The target is a multi-ubiquitin domain-containing protein from Pseudomonadota, possibly a single domain of it.

Target sequence: MGDKQNGHQETYFFFVGGKKYETDQPVLTGLQIKARVADWDSSHDLVLEGRGNDPDRLIGDDERVPLDKDKGPLRFSSAPKASFG

Starting nanobody, numbered sequentially along the chain: QVQLQESGGGLVQPGGSLRLSCAASGSISSSTIMGWYRQVPGKERELVATIFGDGPTDFADSARGRFTISRGNAKNTVYLQMNNLKPEDTAVYYCWSLDLSAGRPSTWGQGTQVTVSS

Co-folded model of the target and the binder:
Amino acid sequence: MGDKQNGHQETYFFFVGGKKYETDQPVLTGLQIKARVADWDSSHDLVLEGRGNDPDRLIGDDERVPLDKDKGPLRFSSAPKASFG
Amino acid sequence: QVQLQESGGGLVQPGGSLRLSCAASGSISSSTIMGWYRQVPGKERELVATIFGDGPTDFADSARGRFTISRGNAKNTVYLQMNNLKPEDTAVYYCWSLDLSAGRPSTWGQGTQVTVSS
Repeated sequence: MGDKQNGHQETYFFFVGGKKYETDQPVLTGLQIKARVADWDSSHDLVLEGRGNDPDRLIGDDERVPLDKDKGPLRFSSAPKASFG
Repeated sequence: QVQLQESGGGLVQPGGSLRLSCAASGSISSSTIMGWYRQVPGKERELVATIFGDGPTDFADSARGRFTISRGNAKNTVYLQMNNLKPEDTAVYYCWSLDLSAGRPSTWGQGTQVTVSS
């Protein structure tokens, strides 16, 4: 039997503000990520941190974010709306 | 501003069920997300379940398939139905809310103890 995926048995990781989070869901929306962060402040945006020279990117509440394992866990931060704009 | 009050915690044997309730007072809008976190002593609070303003729900891995979350008809009460409880579910359960339009941190209840022990 070649490589196969057993449904919901994989674990995905991501970071928000340096804290590690785990899920068996391969895709989360921005809102689902925010809901996992205790004390999330709704005056803040969810930001996906860029790698290397790539720019940081705002993640919308309805935006679907794949939690890809190929290049390591995604890293997010919380940024006040005024400071990003 | 919202104030949250949990009820329904208690002692239950493994395999049993409990229904937690969270009553919200104050202003509730369609942009208010509600849910449940839990905390084991010595650990950080962790998400259990979320219900979004338009009805979709989300669950932590450990709760999926065993717990359900729902809103009452008036939308100011949220229920967590916990089935097939295990000793690992022992924790203080906190009702939690986040108003996406308010521009402020999320709000917490005072907590209700759930103990699963034979």

All structures and binding changes described here are computational predictions rather than experimental observations.

## Trial 1: W96H

The binder's W96, in CDR3, packs against A35 on a target helix. Replacing it with histidine sends computed binding sharply down, and the variant has no reliable bound pose. Histidine is smaller and more polar than tryptophan, so it probably covers the alanine's methyl group less well. The starting design remains the baseline.

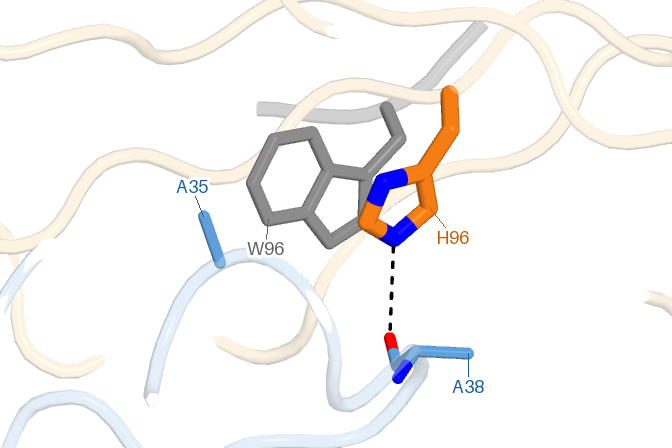
W96H near target A35 and A38, with the old side chain in gray, the new one in orange and target residues in blue. Dashes in these pictures mark polar contacts in a single prediction; the text goes by what most predictions agree on, which may be fewer bonds.

## Trial 2: G103N/S106Y

Both CDR3 positions hold a target loop through their backbones: G103 hydrogen bonds to target S42, and S106 to the main chain of target W40. The double mutant ranks far worse and cannot be placed on the target with confidence. A bulky tyrosine might crowd the close approach of the two backbones, but this trial cannot separate the mutations. Neither is kept.

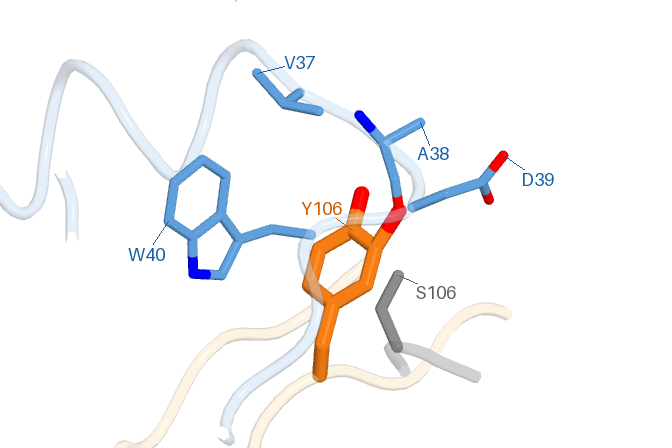
S106Y beside target V37, A38, D39 and W40.

## Trial 3: F59L/L98T

F59 in CDR2 only grazes target R36, while L98 in CDR3 rests against target W40 and S42. With leucine and threonine in their places, predicted affinity is much lower, and the binding mode becomes uncertain. Threonine offers a tryptophan less hydrophobic surface than leucine does, although losing the F59 ring could also matter. The baseline is unchanged.

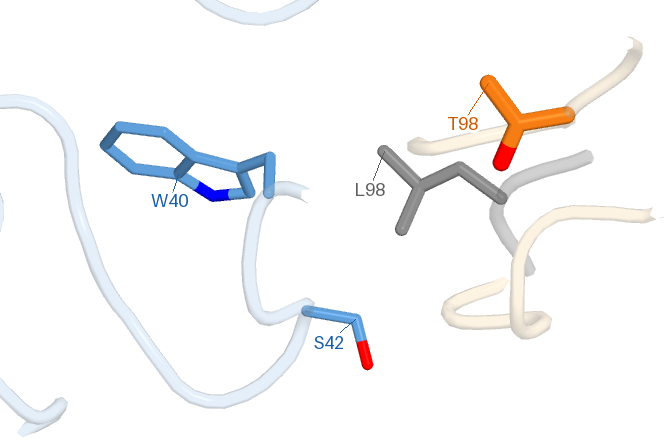
L98T with target W40 and S42.

## Trial 4: G103N

Binder G103, which has no side chain and bonds to target S42 through its backbone, now becomes asparagine alone. The modelled interaction gets stronger. N103 keeps the backbone bond and adds packing against target S43, so the gain plausibly comes from a modest polar side chain reaching a polar neighbor. This also casts suspicion on S106Y in trial 2. The G103N design becomes the baseline.

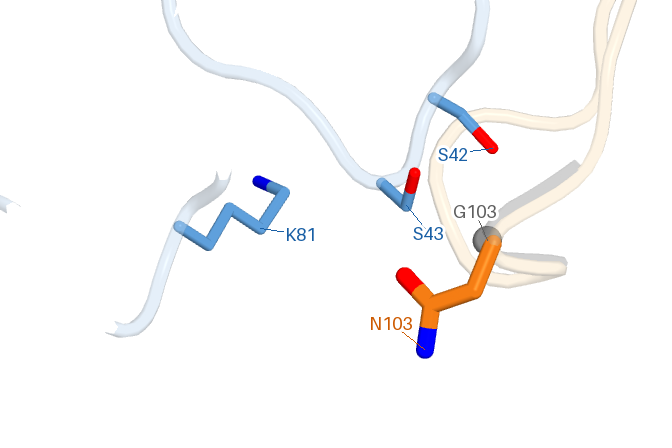
G103N alongside target S42, S43 and K81.

## Trial 5: R104Y/S106M

In CDR3, the backbone of R104 hydrogen bonds to target S42, and that of S106 to target W40. The pair of mutations is predicted to diminish binding greatly, leaving no dependable pose. As in trial 2, a larger side chain replaces S106, which hints at limited room there, though the tyrosine may share the responsibility. Both mutations are dropped.

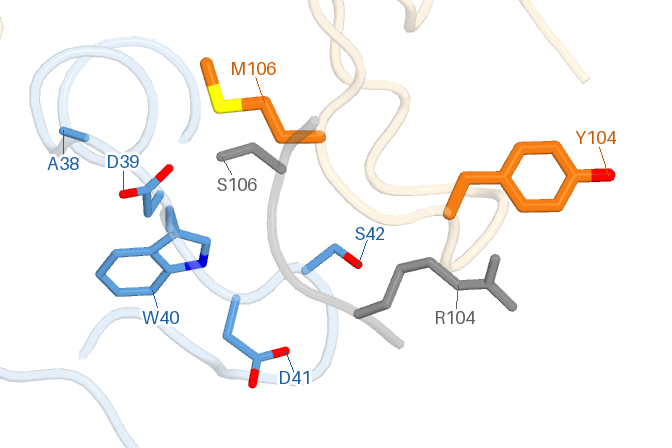
R104Y and S106M along target A38, D39, W40, D41 and S42.

## Trial 6: N103G/R104S

This trial reverts binder N103, which bonds to target S42 and packs on S43, and shortens R104, whose backbone also holds S42. Computed binding goes down steeply. The backbone bonds survive at both positions, but the S43 contact disappears. Undoing the gain of trial 4 likely accounts for part of the drop, and the contacts do not show what R104S contributes. The baseline keeps N103 and R104.

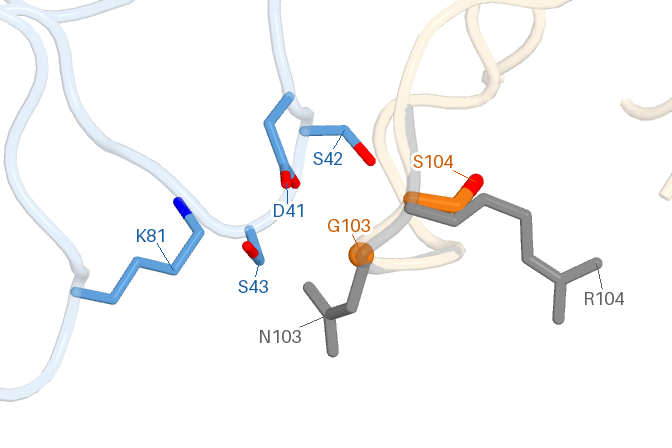
N103G and R104S near target D41, S42, S43 and K81.

## Trial 7: W96I

In the baseline, binder W96 packs on target A35 and also hydrogen bonds to the backbone of target A38. With isoleucine here, the design ranks much worse and has no trustworthy pose. Hydrophobicity alone is evidently not enough. Since histidine also fared poorly, the site seems to favor the full indole, which combines a broad face with an NH donor at the right reach. W96 stays.

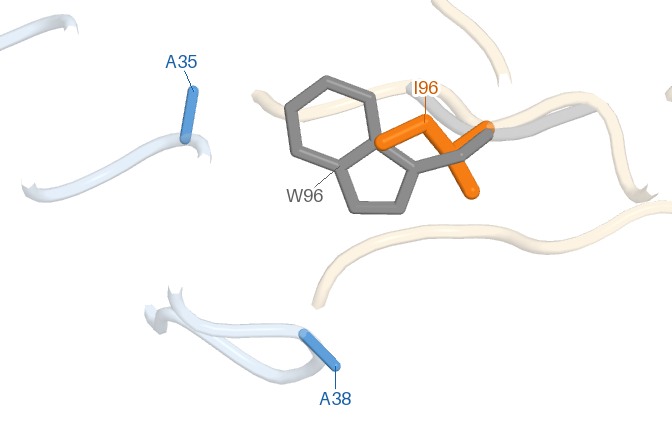
W96I superimposed on the baseline pose, with target A35 and A38.

## Trial 8: F52Y

F52 in CDR2 lies against L31 and Q32 of the target helix, and tyrosine adds just a hydroxyl to its ring. Predicted affinity is far lower. Y52 still packs on L31 but no longer on Q32. The hydroxyl may shift the ring without finding a polar partner, though the change in contacts is small for so large a drop. The baseline retains F52.

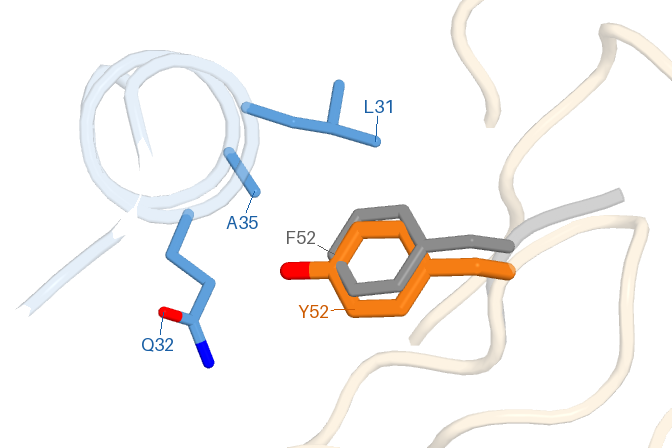
F52Y next to target L31, Q32 and A35.

## Trial 9: P105N

P105 in CDR3 packs on target D41 and sits between the residues whose backbones bond to target S42 and W40. Asparagine makes the modelled interaction much weaker, and no convincing complex emerges. Proline restricts backbone rotation, so it probably holds its neighbors in position for those bonds, which a flexible asparagine would do less well. The mutation is discarded.

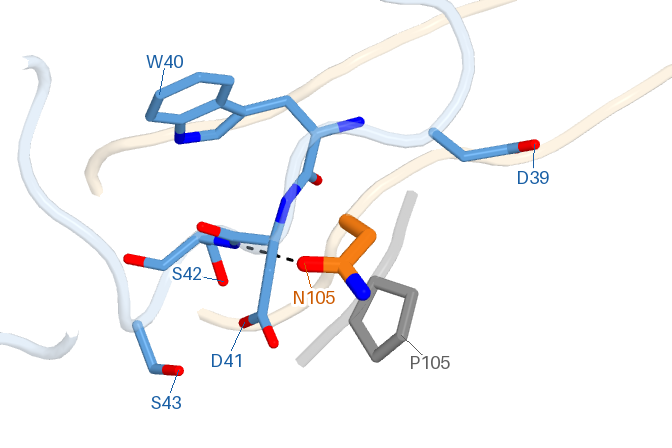
P105N beside the target segment from D39 to S43.

## Trial 10: W96F/R104N

Binder W96 touches target A35 and bonds to the A38 backbone, while R104 makes backbone bonds with target S42. Changing them together brings a large fall in computed binding, with the pose left unresolved. Phenylalanine is aromatic but cannot donate the indole's hydrogen bond. That fits the earlier results at position 96, although R104N may contribute too. Nothing is carried forward.

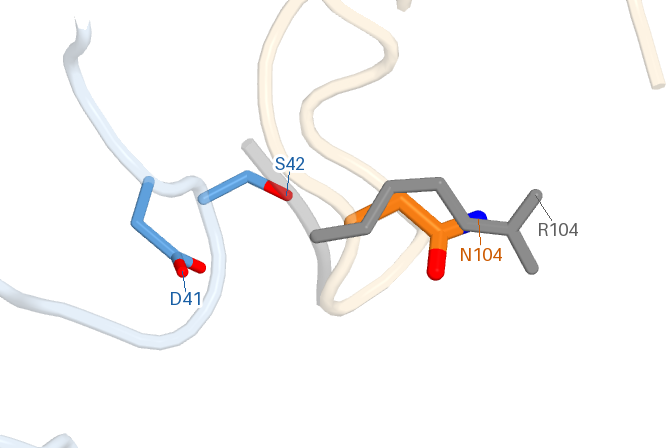
R104N overlaid on the baseline pose, with target D41 and S42.

## Trial 11: I33M/T50Q

I33 in CDR1 packs on target L31, and T50 in CDR2 lightly brushes target A35. The variant ranks far below the baseline, and its placement on the target is unreliable. Both mutations swap a compact, branched side chain for a longer, flexible one, which may fit poorly against the helix. Their separate effects are unknown, and the baseline stands.

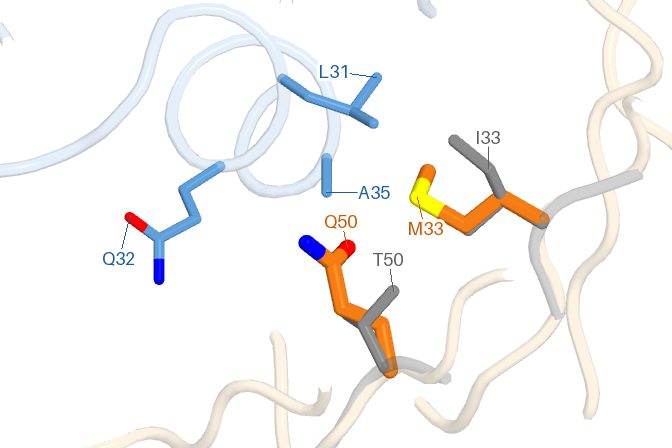
I33M and T50Q laid onto the baseline pose, near target L31, Q32 and A35.

## Trial 12: N103Y

Binder N103 packs on target S43 and bonds through its backbone to S42. Tyrosine is predicted to diminish binding substantially. Y103 still touches S43, but the bond to S42 is lost, as is a hydrogen bond from binder framework residue W108 to target D39. Glycine and asparagine both allow the S42 bond, so the large ring probably displaces CDR3. N103 is retained.

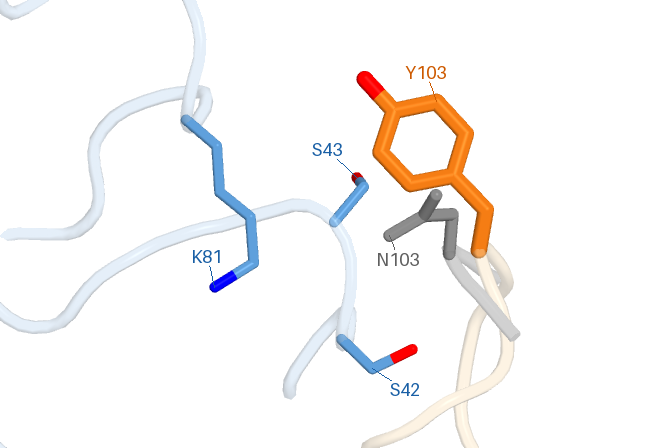
N103Y with target S42, S43 and K81.

## Trial 13: F52Y/A102Y

Binder F52 contacts target L31 and Q32, whereas A102 in CDR3 makes only glancing contact with target S42. With tyrosine at both positions, predicted affinity is much lower and the model settles on no clear pose. F52Y was already costly alone, so the effect of A102Y cannot be judged, except that it provides no rescue. Neither enters the baseline.

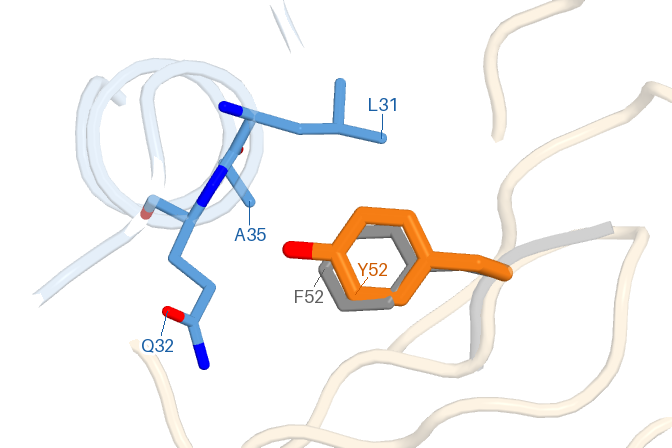
F52Y superimposed on the baseline pose, beside target L31, Q32 and A35.

## Trial 14: D58E

D58 in CDR2 packs on and hydrogen bonds to target Q32, and it forms a salt bridge with target R36. Glutamate keeps the charge and adds a methylene. The modelled interaction gets weaker.

E58 preserves the salt bridge and the packing, but loses the hydrogen bond. Other packing also goes: binder F52 with target Q32, binder D61 with target T23, and binder R64 with target Q25. The longer side chain probably nudges this side of the nanobody out of place, suggesting that reach matters as well as charge. D58 stays.

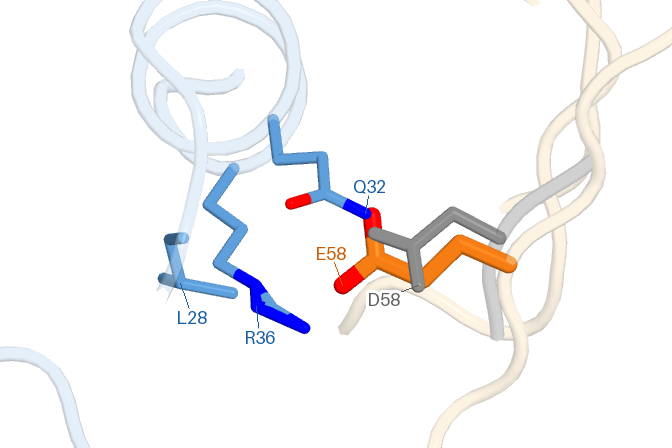
D58E among target L28, Q32 and R36.

## Trial 15: L98I/L100P

These CDR3 leucines meet different parts of the target, L98 packing on W40 and S42, and L100 on L31. Computed binding goes far down, and no pose is well supported. Isoleucine moves the branch point toward the backbone, while proline shortens the side chain and constrains the loop. Either could spoil the hydrophobic fit, and the baseline keeps both leucines.

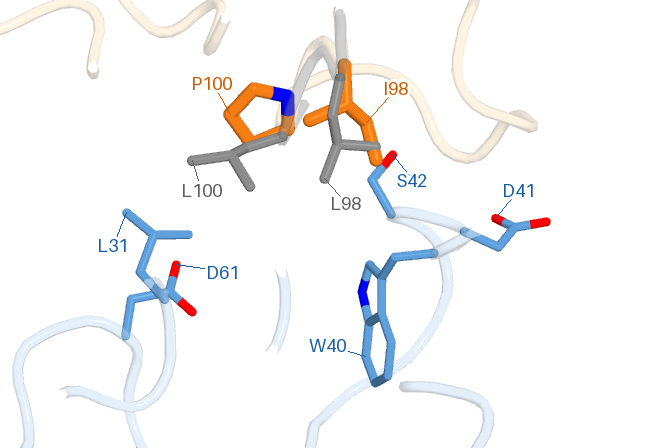
L98I and L100P overlaid on the baseline pose, with target L31, W40, D41, S42 and D61.

## Trial 16: F52Y/T57L

Both positions lie in CDR2, where F52 packs on target L31 and Q32 and T57 has no consistent target contact. This combination is predicted to boost binding greatly.

Y52 touches only L31, as in trial 8, but L57 now packs on L31 and Q32 and makes a backbone hydrogen bond to Q32. The backbone of binder F59 gains a bond to target R36, while binder L98 loses its packing on target S42. Leucine likely covers the helix surface that Y52 leaves open and seats CDR2 more closely.

The comparison with trial 8 shows that T57L makes the difference when Y52 is present. Whether it would do as well with F52 is untested. Both mutations join G103N in the new baseline.

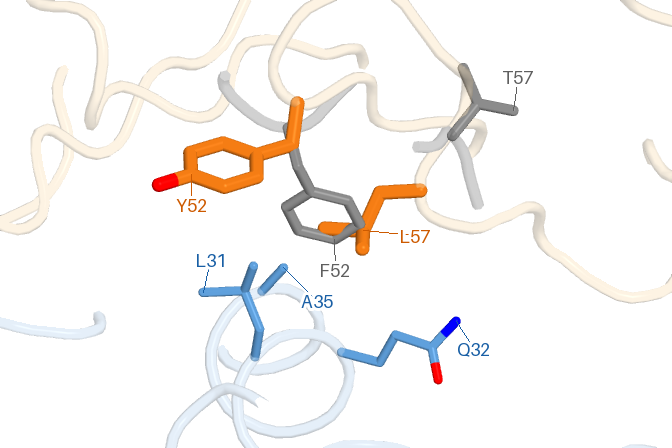
F52Y and T57L by target L31, Q32 and A35.

## Trial 17: A102G/N103P

Binder A102 just skims target S42, and N103 bonds to S42 through its backbone while packing on S43. The double mutant ranks much worse. G102 picks up a backbone bond to S42, but P103 makes only faint contact with either serine. Further along, binder P105 leaves target D41, and binder S106 loses its backbone bond with target W40. Proline's missing amide hydrogen and glycine's extra flexibility could each reshape CDR3. The baseline is unchanged.

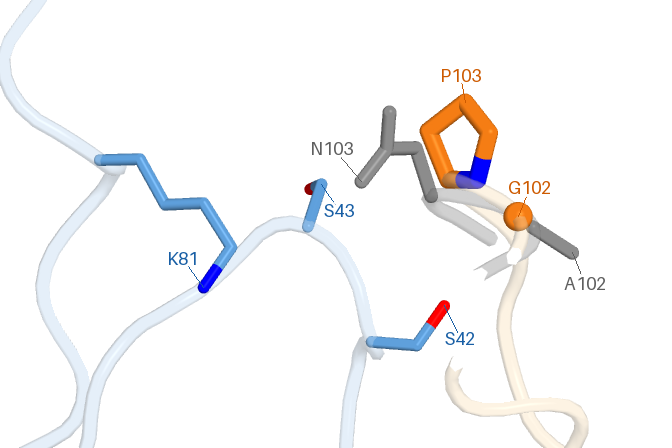
A102G and N103P near target S42, S43 and K81.

## Trial 18: W96F/R104N

The pair from trial 10 is applied to the current baseline, where binder W96 still engages target A35 and A38, and the R104 backbone still holds target S42. Predicted affinity is again far lower. This time there is a pose to inspect: N104 keeps the backbone bonds, while F96 hardly reaches A35 and makes no bond to A38. That points to W96F as the likelier cause, without isolating it. Both are set aside.

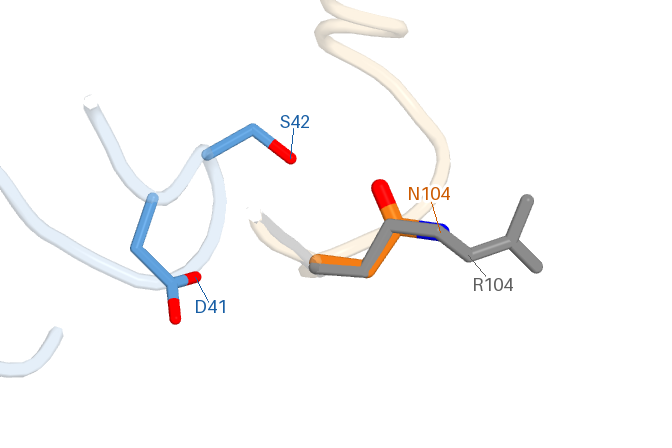
R104N with target D41 and S42.

## Trial 19: R104T

Binder R104, whose backbone bonds to target S42, becomes a short, uncharged threonine. Computed binding is essentially unchanged. T104 makes the same backbone bonds, suggesting that this position works through its main chain and does not need arginine's charge or length. The earlier losses involving position 104 may therefore owe more to the accompanying mutations. With no gain, the baseline keeps R104.

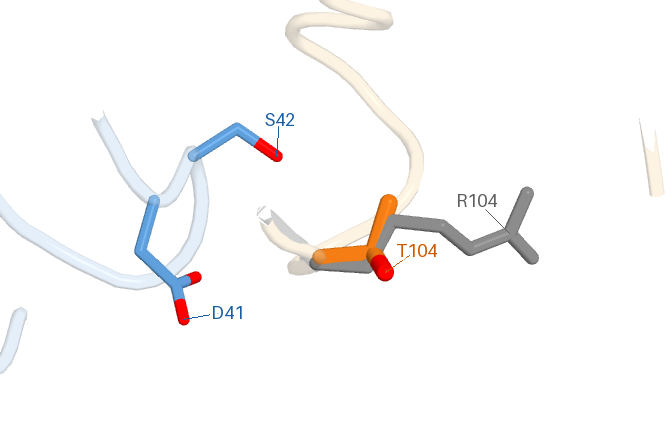
R104T beside target D41 and S42.

## What the predictions favor

The best design is the baseline from trial 16, carrying F52Y/T57L/G103N. It ranks far better than the starting nanobody, and its interface is modelled with confidence.

Final sequence: QVQLQESGGGLVQPGGSLRLSCAASGSISSSTIMGWYRQVPGKERELVATIYGDGPLDFADSARGRFTISRGNAKNTVYLQMNNLKPEDTAVYYCWSLDLSANRPSTWGQGTQVTVSS

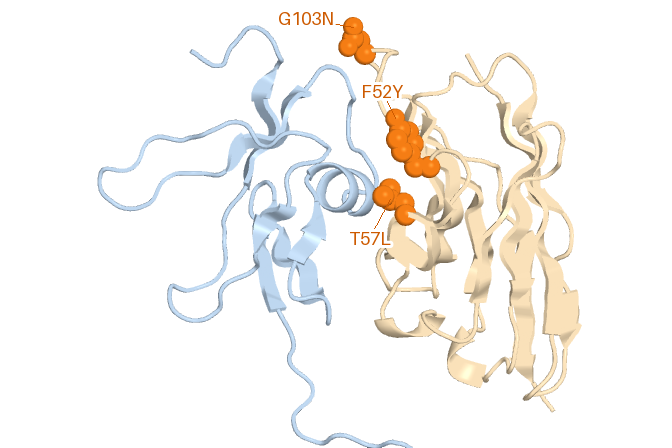
The whole final complex, with the target in pale blue, the binder in pale orange and side chains that differ from the start as orange spheres.

On the target helix, the predictions favor hydrophobic cover. Binder I33, Y52, L57 and L100 gather around target L31, with L57 also engaging Q32. Tyrosine at 52 fares well only alongside that leucine. Position 96 prefers tryptophan, which can both pack on target A35 and bond to the A38 backbone. Target R36 pairs with an acid at binder position 58, where aspartate ranks above glutamate.

Along the target loop from W40 to S43, the predictions favor a well-shaped CDR3 backbone. Binder D99, N103, R104 and S106 supply main-chain hydrogen bonds, L98 packs on target W40, and P105 probably steadies the segment. Asparagine is the best residue tried at 103, while 104 accepts either arginine or threonine.

The binder's framework also takes part, although it was never varied. Y37 bonds to the target backbone around A35 to A38, L47 packs on target R36, and W108 packs on target A38. Binder E44 and R64 form salt bridges with target K19 and D24, respectively.

The changes to avoid are smaller residues at 96, tyrosine at 103, loss of P105 and lengthening of D58. Bulk at 106, proline at 100 or 103, replacement of L98 and longer side chains at 33 and 50 also look unfavorable, but were tested only in pairs. Both predicted gains involve adding a medium-sized side chain where the binder's side chains had made no steady contact, while leaving the backbone bonds to the target loop intact.